# Editing a minibinder against a mycobacterial DUF3168 protein

The target is a DUF3168 domain-containing protein from Mycolicibacterium, possibly just one domain of it.

Target sequence: MTVVAPDVEELAKGCTADALAGQGLSWPVKDRTPDPRPARFVKLIVTGGRKGNLRIAQYLVTARVHTPLGEAAECGRVAREIAGALEWASETDSPVARTNVESCARLDDPDLKETAVYQVVVSWLIAIPV

The binder is a helical miniprotein of 71 residues.

Starting design: SRKELIDEIIKKLREKAKENGVEEEVQEPIEVYEKSFRKMNYSSELMNEMRDDLIDYIYEQREELERRRNQ

Modelled complex:
């Protein structure tokens, strides 16, 4: 039986979108800032890969949650919900085996003066069969 | 049964880690393997291959520890 490597980026996007939907939100979840830029969106970046000679890969899932500056409290609350959802991936039917929330903190972008930004970083360990 | 195979593999890995004094160094890989074996539908052949890979890794970690003690 052939087992294929998981699409980790799509898995992380799905987890994030589901967390937003659970809050009644449909904010875009994209790997690039959309053009035109929405007032509310999540930029999601997945980095990492296979480790040594084991069939385990470590990924860092980074989610940057953007809202208008006046909504910074909601930005932070949504960031914490996303962090929880990404952390919970190890307990679902997903290929994610271990998770750790590395940070969930405000990270204002000096080029985005009217925007609140929170950054979530969660590490994922995933077994990669051949 | 598949559950029994997984239990046996994980038991062997933990015993091998203890015998080689590298329990801390390999705890995370063993836990990842166990979680993955129980969640995913891997064949017994694949799980045995992954077991053997981790046993080799255990020996590498023992040798790395011995090398560091000798520096």
């Amino acid at each position: 039986m052939t087992v294929v490597a998981p699409d980790v980026e799509e898995l992380a996007k799905g987890c994030t979108a589901d967390a937003l939907a659970g809050q009644g939100l449909s904010w875009p979840v994209k790997d690039r800032t959309p053009d035109p830029r929405p007032a509310r969106f999540v930029k999601l970046i997945v980095t990492g890969g296979r480790k040594g000679n084991l069939r385990i890969a470590q990924y860092l899932v980074t989610a940057r949650v953007h809202t208008p500056l006046g909504e910074a409290a909601e930005c932070g609350r949504v960031a914490r919900e996303i962090a929880g959802a990404l952390e919970w991936a190890s307990e679902t039917d997903s290929p994610v085996a271990r998770t750790n929330v590395e940070s969930c903190a405000r990270l204002d972008d000096p080029d985005l003066k009217e925007t609140a930004v929170y950054q979530v970083v969660v590490s994922w360990l995933i077994a990669i069969p051949v | 049964s598949r559950k029994e195979l997984i239990d046996e593999i994980i038991k062997k890995l933990r015993e091998k880690a203890k015998e080689n004094g590298v329990e801390e160094e390999v705890q995370e890989p063993i836990e990842v393997y166990e979680k993955s074996f129980r969640k995913m539908n891997y064949s017994s052949e694949l799980m045995n291959e992954m077991r053997d890979d981790l046993i080799d890794y255990i020996y590498e970690q023992r040798e790395e520890l011995e090398r560091r003690r000798n520096q």

The target's site combines a hydrophobic strand surface (I56, A97, L125) with loops carrying L54, P95 and P129, bordered by the charged R55, E91 and R98. The binder meets it with its second and third helices and the loop between them.

Every structure and outcome here is computed, and none has been measured. Each candidate is compared with the parent sequence, the best design so far.

## 1. Position 28

Problem: How does E to I at position 28, in the binder's second helix, fare?

Solution: The calculation strongly disfavors it. Binder E28 lies against target R98 and L125, whereas the isoleucine candidate has no reliable docking arrangement. Losing an acid beside an arginine may matter in this background, but there are no new contacts to interpret.

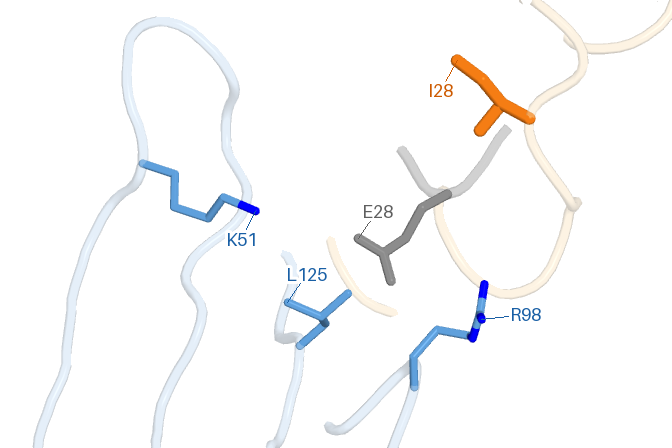
E to I at position 28, laid onto the parent's pose near target K51, R98 and L125, with the old side chain gray, the new one orange and target residues blue. Throughout, dashed lines are the polar contacts of just the one model drawn; the text counts only contacts that most of the models share.

## 2. Position 53

Problem: What follows from D to F at position 53, in the third helix?

Solution: This edit is expected to reduce affinity. Binder D53 forms a salt bridge with target R55, while phenylalanine only rests against it. The ring apparently cannot replace the charge pairing.

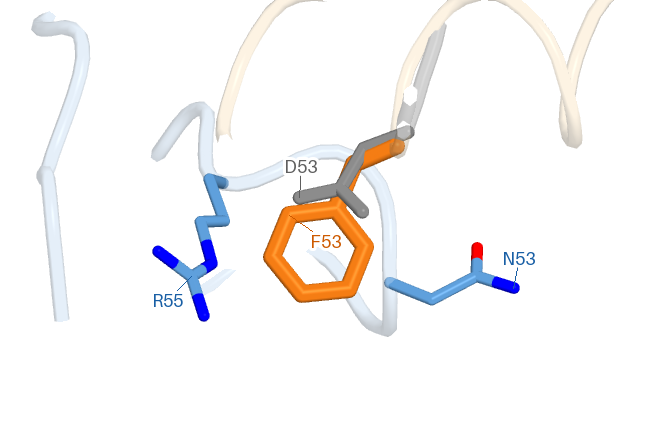
D to F at position 53, with target N53 and R55.

## 3. Position 53

Problem: What about D to Y at position 53?

Solution: It is computed to be unfavorable. Tyrosine also trades the salt bridge for packing on target R55, and binder M50 and L54 lose their contacts with target R55 and L54, respectively. A hydroxyl seems no substitute for a negative charge.

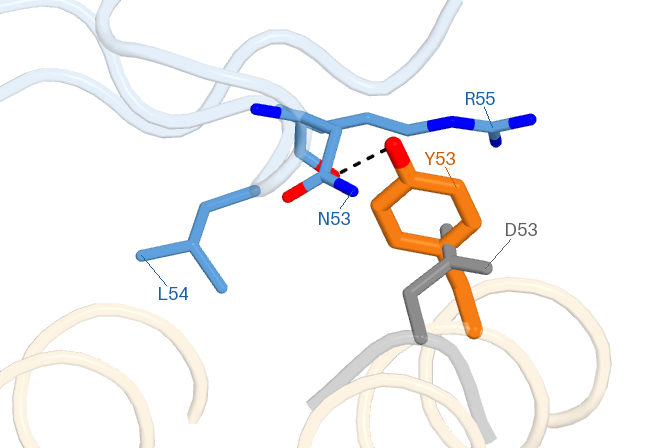
D to Y at position 53, with target N53, L54 and R55.

## 4. Positions 28, 29 and 42

Problem: How do E to I at position 28 and P to D at position 29, in the second helix, combine with Y to F at position 42, in the loop?

Solution: The calculation favors the combination, which becomes the parent sequence. Binder I28 keeps target R98 but leaves L125. Binder D29 retains the proline's contact with target L54, adding I56 and a salt bridge to K51. Binder F42 reaches target V3 and A127 as well as the tyrosine's partner, P129. No edit can take sole credit, though the isoleucine that was disfavored alone is accommodated here.

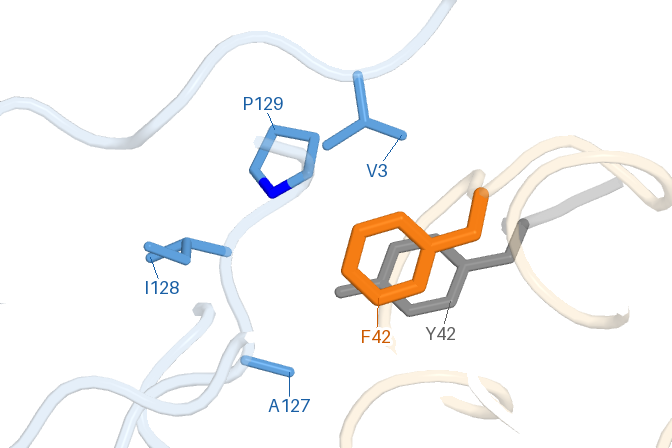
Y to F at position 42, with target V3, A127, I128 and P129.

## 5. Position 48

Problem: What does N to L at position 48, in the third helix, do?

Solution: The edit is disfavored by the calculation. Neither side chain touches the target consistently, yet binder K39 loses its packing on target D93, and binder L46 slips off target R55. Any effect is probably indirect.

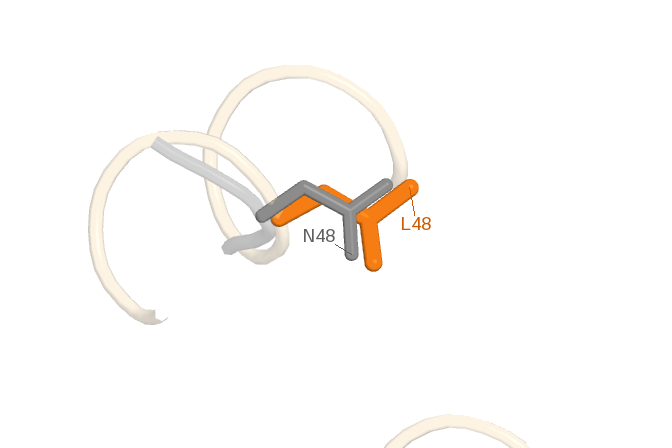
N to L at position 48, with no target residue close enough to draw.

## 6. Positions 40, 46 and 49

Problem: What comes of M to F at position 40, in the loop, with L to Y at position 46 and E to L at position 49, in the third helix?

Solution: Together they are expected to reduce affinity sharply. In the parent sequence, binder M40 touches target P95, binder L46 touches target R55 and P129, and binder E49 pairs with that arginine. The candidate cannot be placed confidently on the target. Added bulk and the lost charge are plausible causes, but cannot be separated.

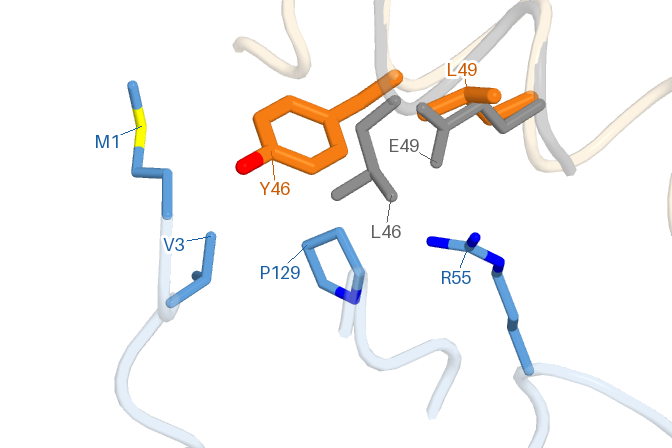
L to Y at position 46 and E to L at position 49, with target M1, V3, R55 and P129.

## 7. Position 40

Problem: How does M to Q at position 40 compare?

Solution: It is expected to enhance affinity and is carried forward. Glutamine preserves methionine's packing on target P95 and adds a hydrogen bond to the backbone of target A127. A similarly slender side chain with a polar tip seems able to serve both partners.

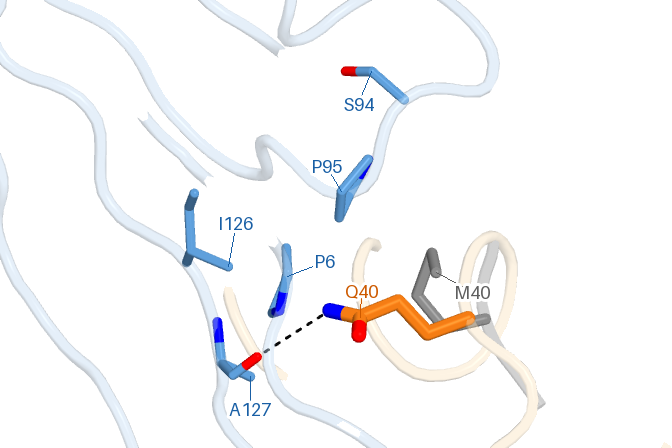
M to Q at position 40, with target P6, S94, P95, I126 and A127.

## 8. Position 42

Problem: What is the effect of F to M at position 42?

Solution: It is computed to be highly unfavorable. Binder F42 sits against target V3 and A127, while methionine merely grazes A127. Binder Q40 also loses its backbone hydrogen bond, and a regained salt bridge from binder D29 to target K51 does not compensate. The rigid ring may help hold the loop in place.

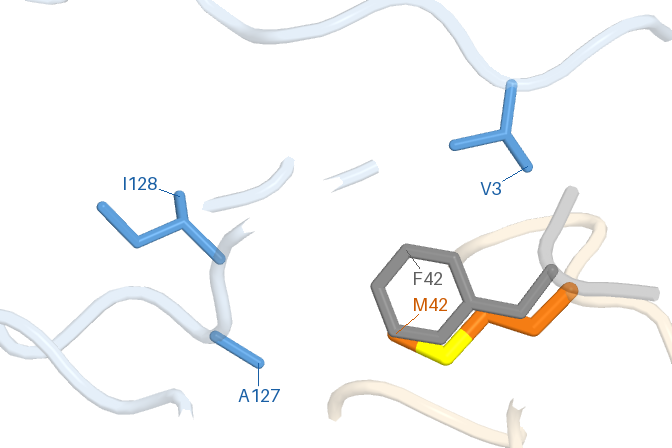
F to M at position 42, with target V3, A127 and I128.

## 9. Position 28

Problem: What happens with I to E at position 28, restoring the starting residue?

Solution: The calculation disfavors the reversal. Glutamate keeps isoleucine's packing on target R98 and adds both a salt bridge to it and contact with target L125, so the contacts do not explain the result. Given the first candidate, the preference here appears to depend on the surrounding binder sequence.

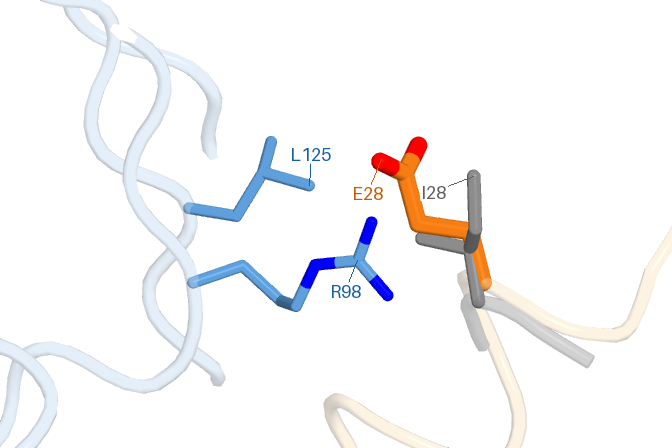
I to E at position 28, with target R98 and L125.

## 10. Positions 46, 54 and 57

Problem: How does the third helix take L to Y at position 46, L to V at position 54 and Y to H at position 57?

Solution: The set is computed to be unfavorable. Binder Y46 still meets target P129 and binder H57 still meets target L54, but the shorter V54 scarcely reaches that leucine. Binder Y33 and S36 gain hydrogen bonds to the target backbone, at R55 and A127 respectively. Thinner cover over target L54 may outweigh these, though no edit is isolated.

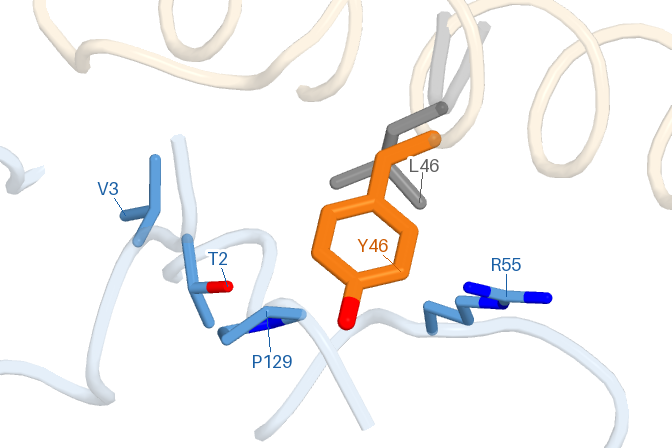
L to Y at position 46, with target T2, V3, R55 and P129.

## 11. Positions 33, 46 and 54

Problem: What results from Y to V at position 33, in the second helix, plus L to M at position 46 and L to M at position 54?

Solution: A large reduction in affinity is expected. Binder V33 still touches target I56, but the methionines lose the leucines' steady contacts with target P129 and L54. Binder F42 also shifts from target A127 to P129. The three edits together probably loosen the hydrophobic fit.

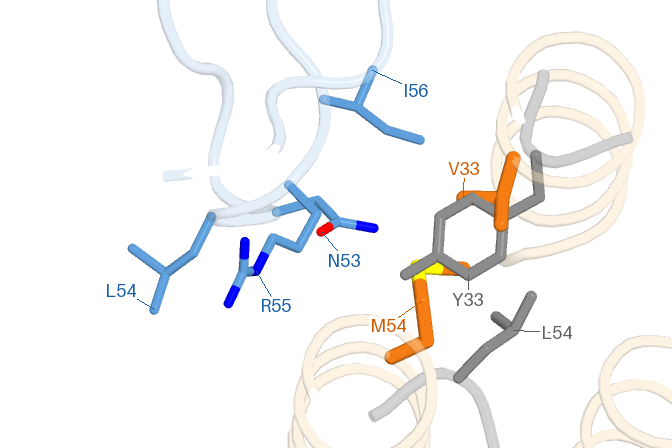
Y to V at position 33 and L to M at position 54, with target N53, L54, R55 and I56.

## 12. Position 33

Problem: What does Y to A at position 33 do by itself?

Solution: It is strongly disfavored by the calculation. Tyrosine lies against target I56, which alanine hardly reaches. Despite some new contacts elsewhere, binder D29 and L54 both leave target L54, and binder F42 leaves target A127. The large side chain seems to support the packing around it.

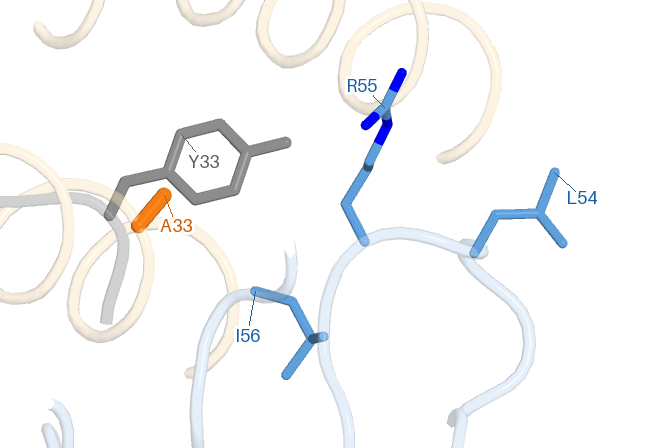
Y to A at position 33, with target L54, R55 and I56.

## 13. Position 40

Problem: How does the loop respond to Q to W at position 40?

Solution: The edit is computed to be very unfavorable. Tryptophan packs against target S94 and P95 and hydrogen-bonds to the S94 backbone, giving up glutamine's bond to target A127. The location of the hydrogen bond may matter, or the ring may be too bulky.

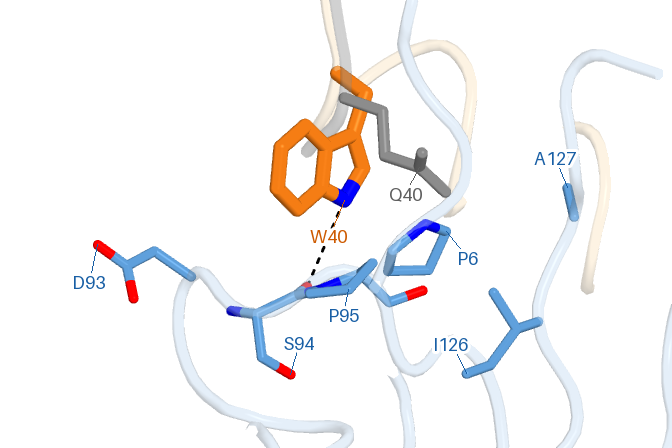
Q to W at position 40, with target P6, D93, S94, P95, I126 and A127.

## 14. Position 42

Problem: Where does F to L at position 42 lead?

Solution: The calculation disfavors it by a wide margin. Leucine touches target P129 in place of phenylalanine's partners, V3 and A127. Taken with the methionine result, this suggests the patch needs a broad, flat ring, and hydrophobicity alone is insufficient.

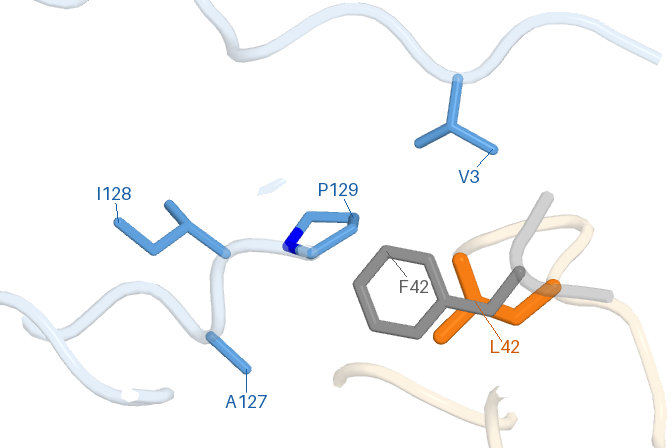
F to L at position 42, with target V3, A127, I128 and P129.

## 15. Position 40

Problem: And Q to I at position 40?

Solution: This is expected to reduce affinity greatly. Isoleucine keeps the contact with target P95, but its side chain cannot hydrogen-bond to target A127. Methionine, tryptophan and isoleucine all lack that bond and all trail glutamine, which suggests it matters.

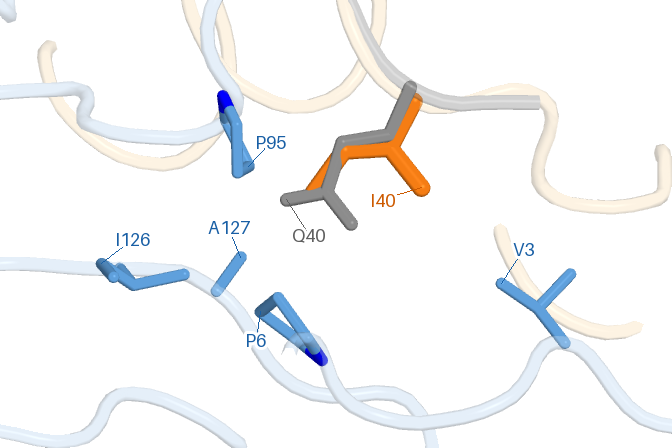
Q to I at position 40, with target V3, P6, P95, I126 and A127.

## 16. Position 53

Problem: What does D to E at position 53 bring?

Solution: The edit is computed to be favorable and is kept. In this parent sequence, binder D53 only brushes target L54 and R55, whereas glutamate forms a salt bridge with R55. Binder V32 and S36 also settle against target A127, with S36 hydrogen-bonding to its backbone. The extra methylene probably brings the charge within reach.

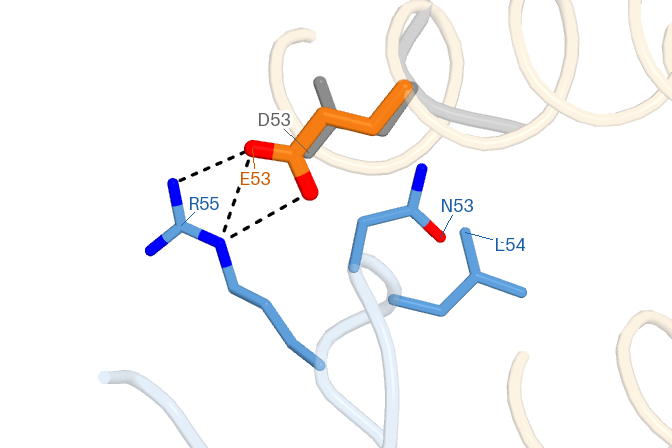
D to E at position 53, with target N53, L54 and R55.

## The resulting design

The best design overall carries I28, D29, Q40, F42 and E53. The calculation strongly favors it over the start, and its interface is predicted with confidence.

Final sequence: SRKELIDEIIKKLREKAKENGVEEEVQIDIEVYEKSFRKQNFSSELMNEMRDELIDYIYEQREELERRRNQ

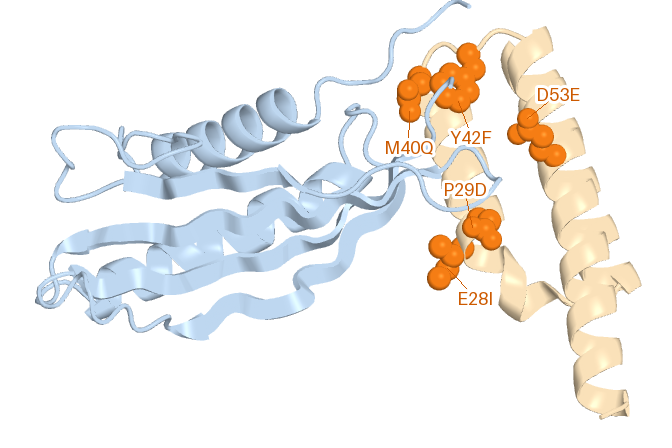
The whole final complex, with the target pale blue, the binder pale orange and side chains that differ from the start as orange spheres.

## What the target wants

Around target A127, the predictions favor a slender polar side chain at binder position 40 and an aromatic ring at 42, namely glutamine and phenylalanine. Beside target R55 they favor an acid at binder position 53, with glutamate ahead of aspartate. Against target I56 they favor a large residue such as tyrosine at binder position 33.

Binder I28 is preferred only in the edited background that includes D29 and F42. Binder L46, E49, L54 and Y57 are changed only in disfavored combinations, so the case for each is less direct. Untested but present throughout are binder V32 on the hydrophobic strands, E31 and K35 pairing with target R98 and E91, and K39 bonding to the target backbone at S90, T92, S94 and V96.

The predictions argue against aromatics at binder position 53, alanine at 33, tryptophan or isoleucine at 40, methionine or leucine at 42, and leucine at 48, even though that position makes no steady contact with the target.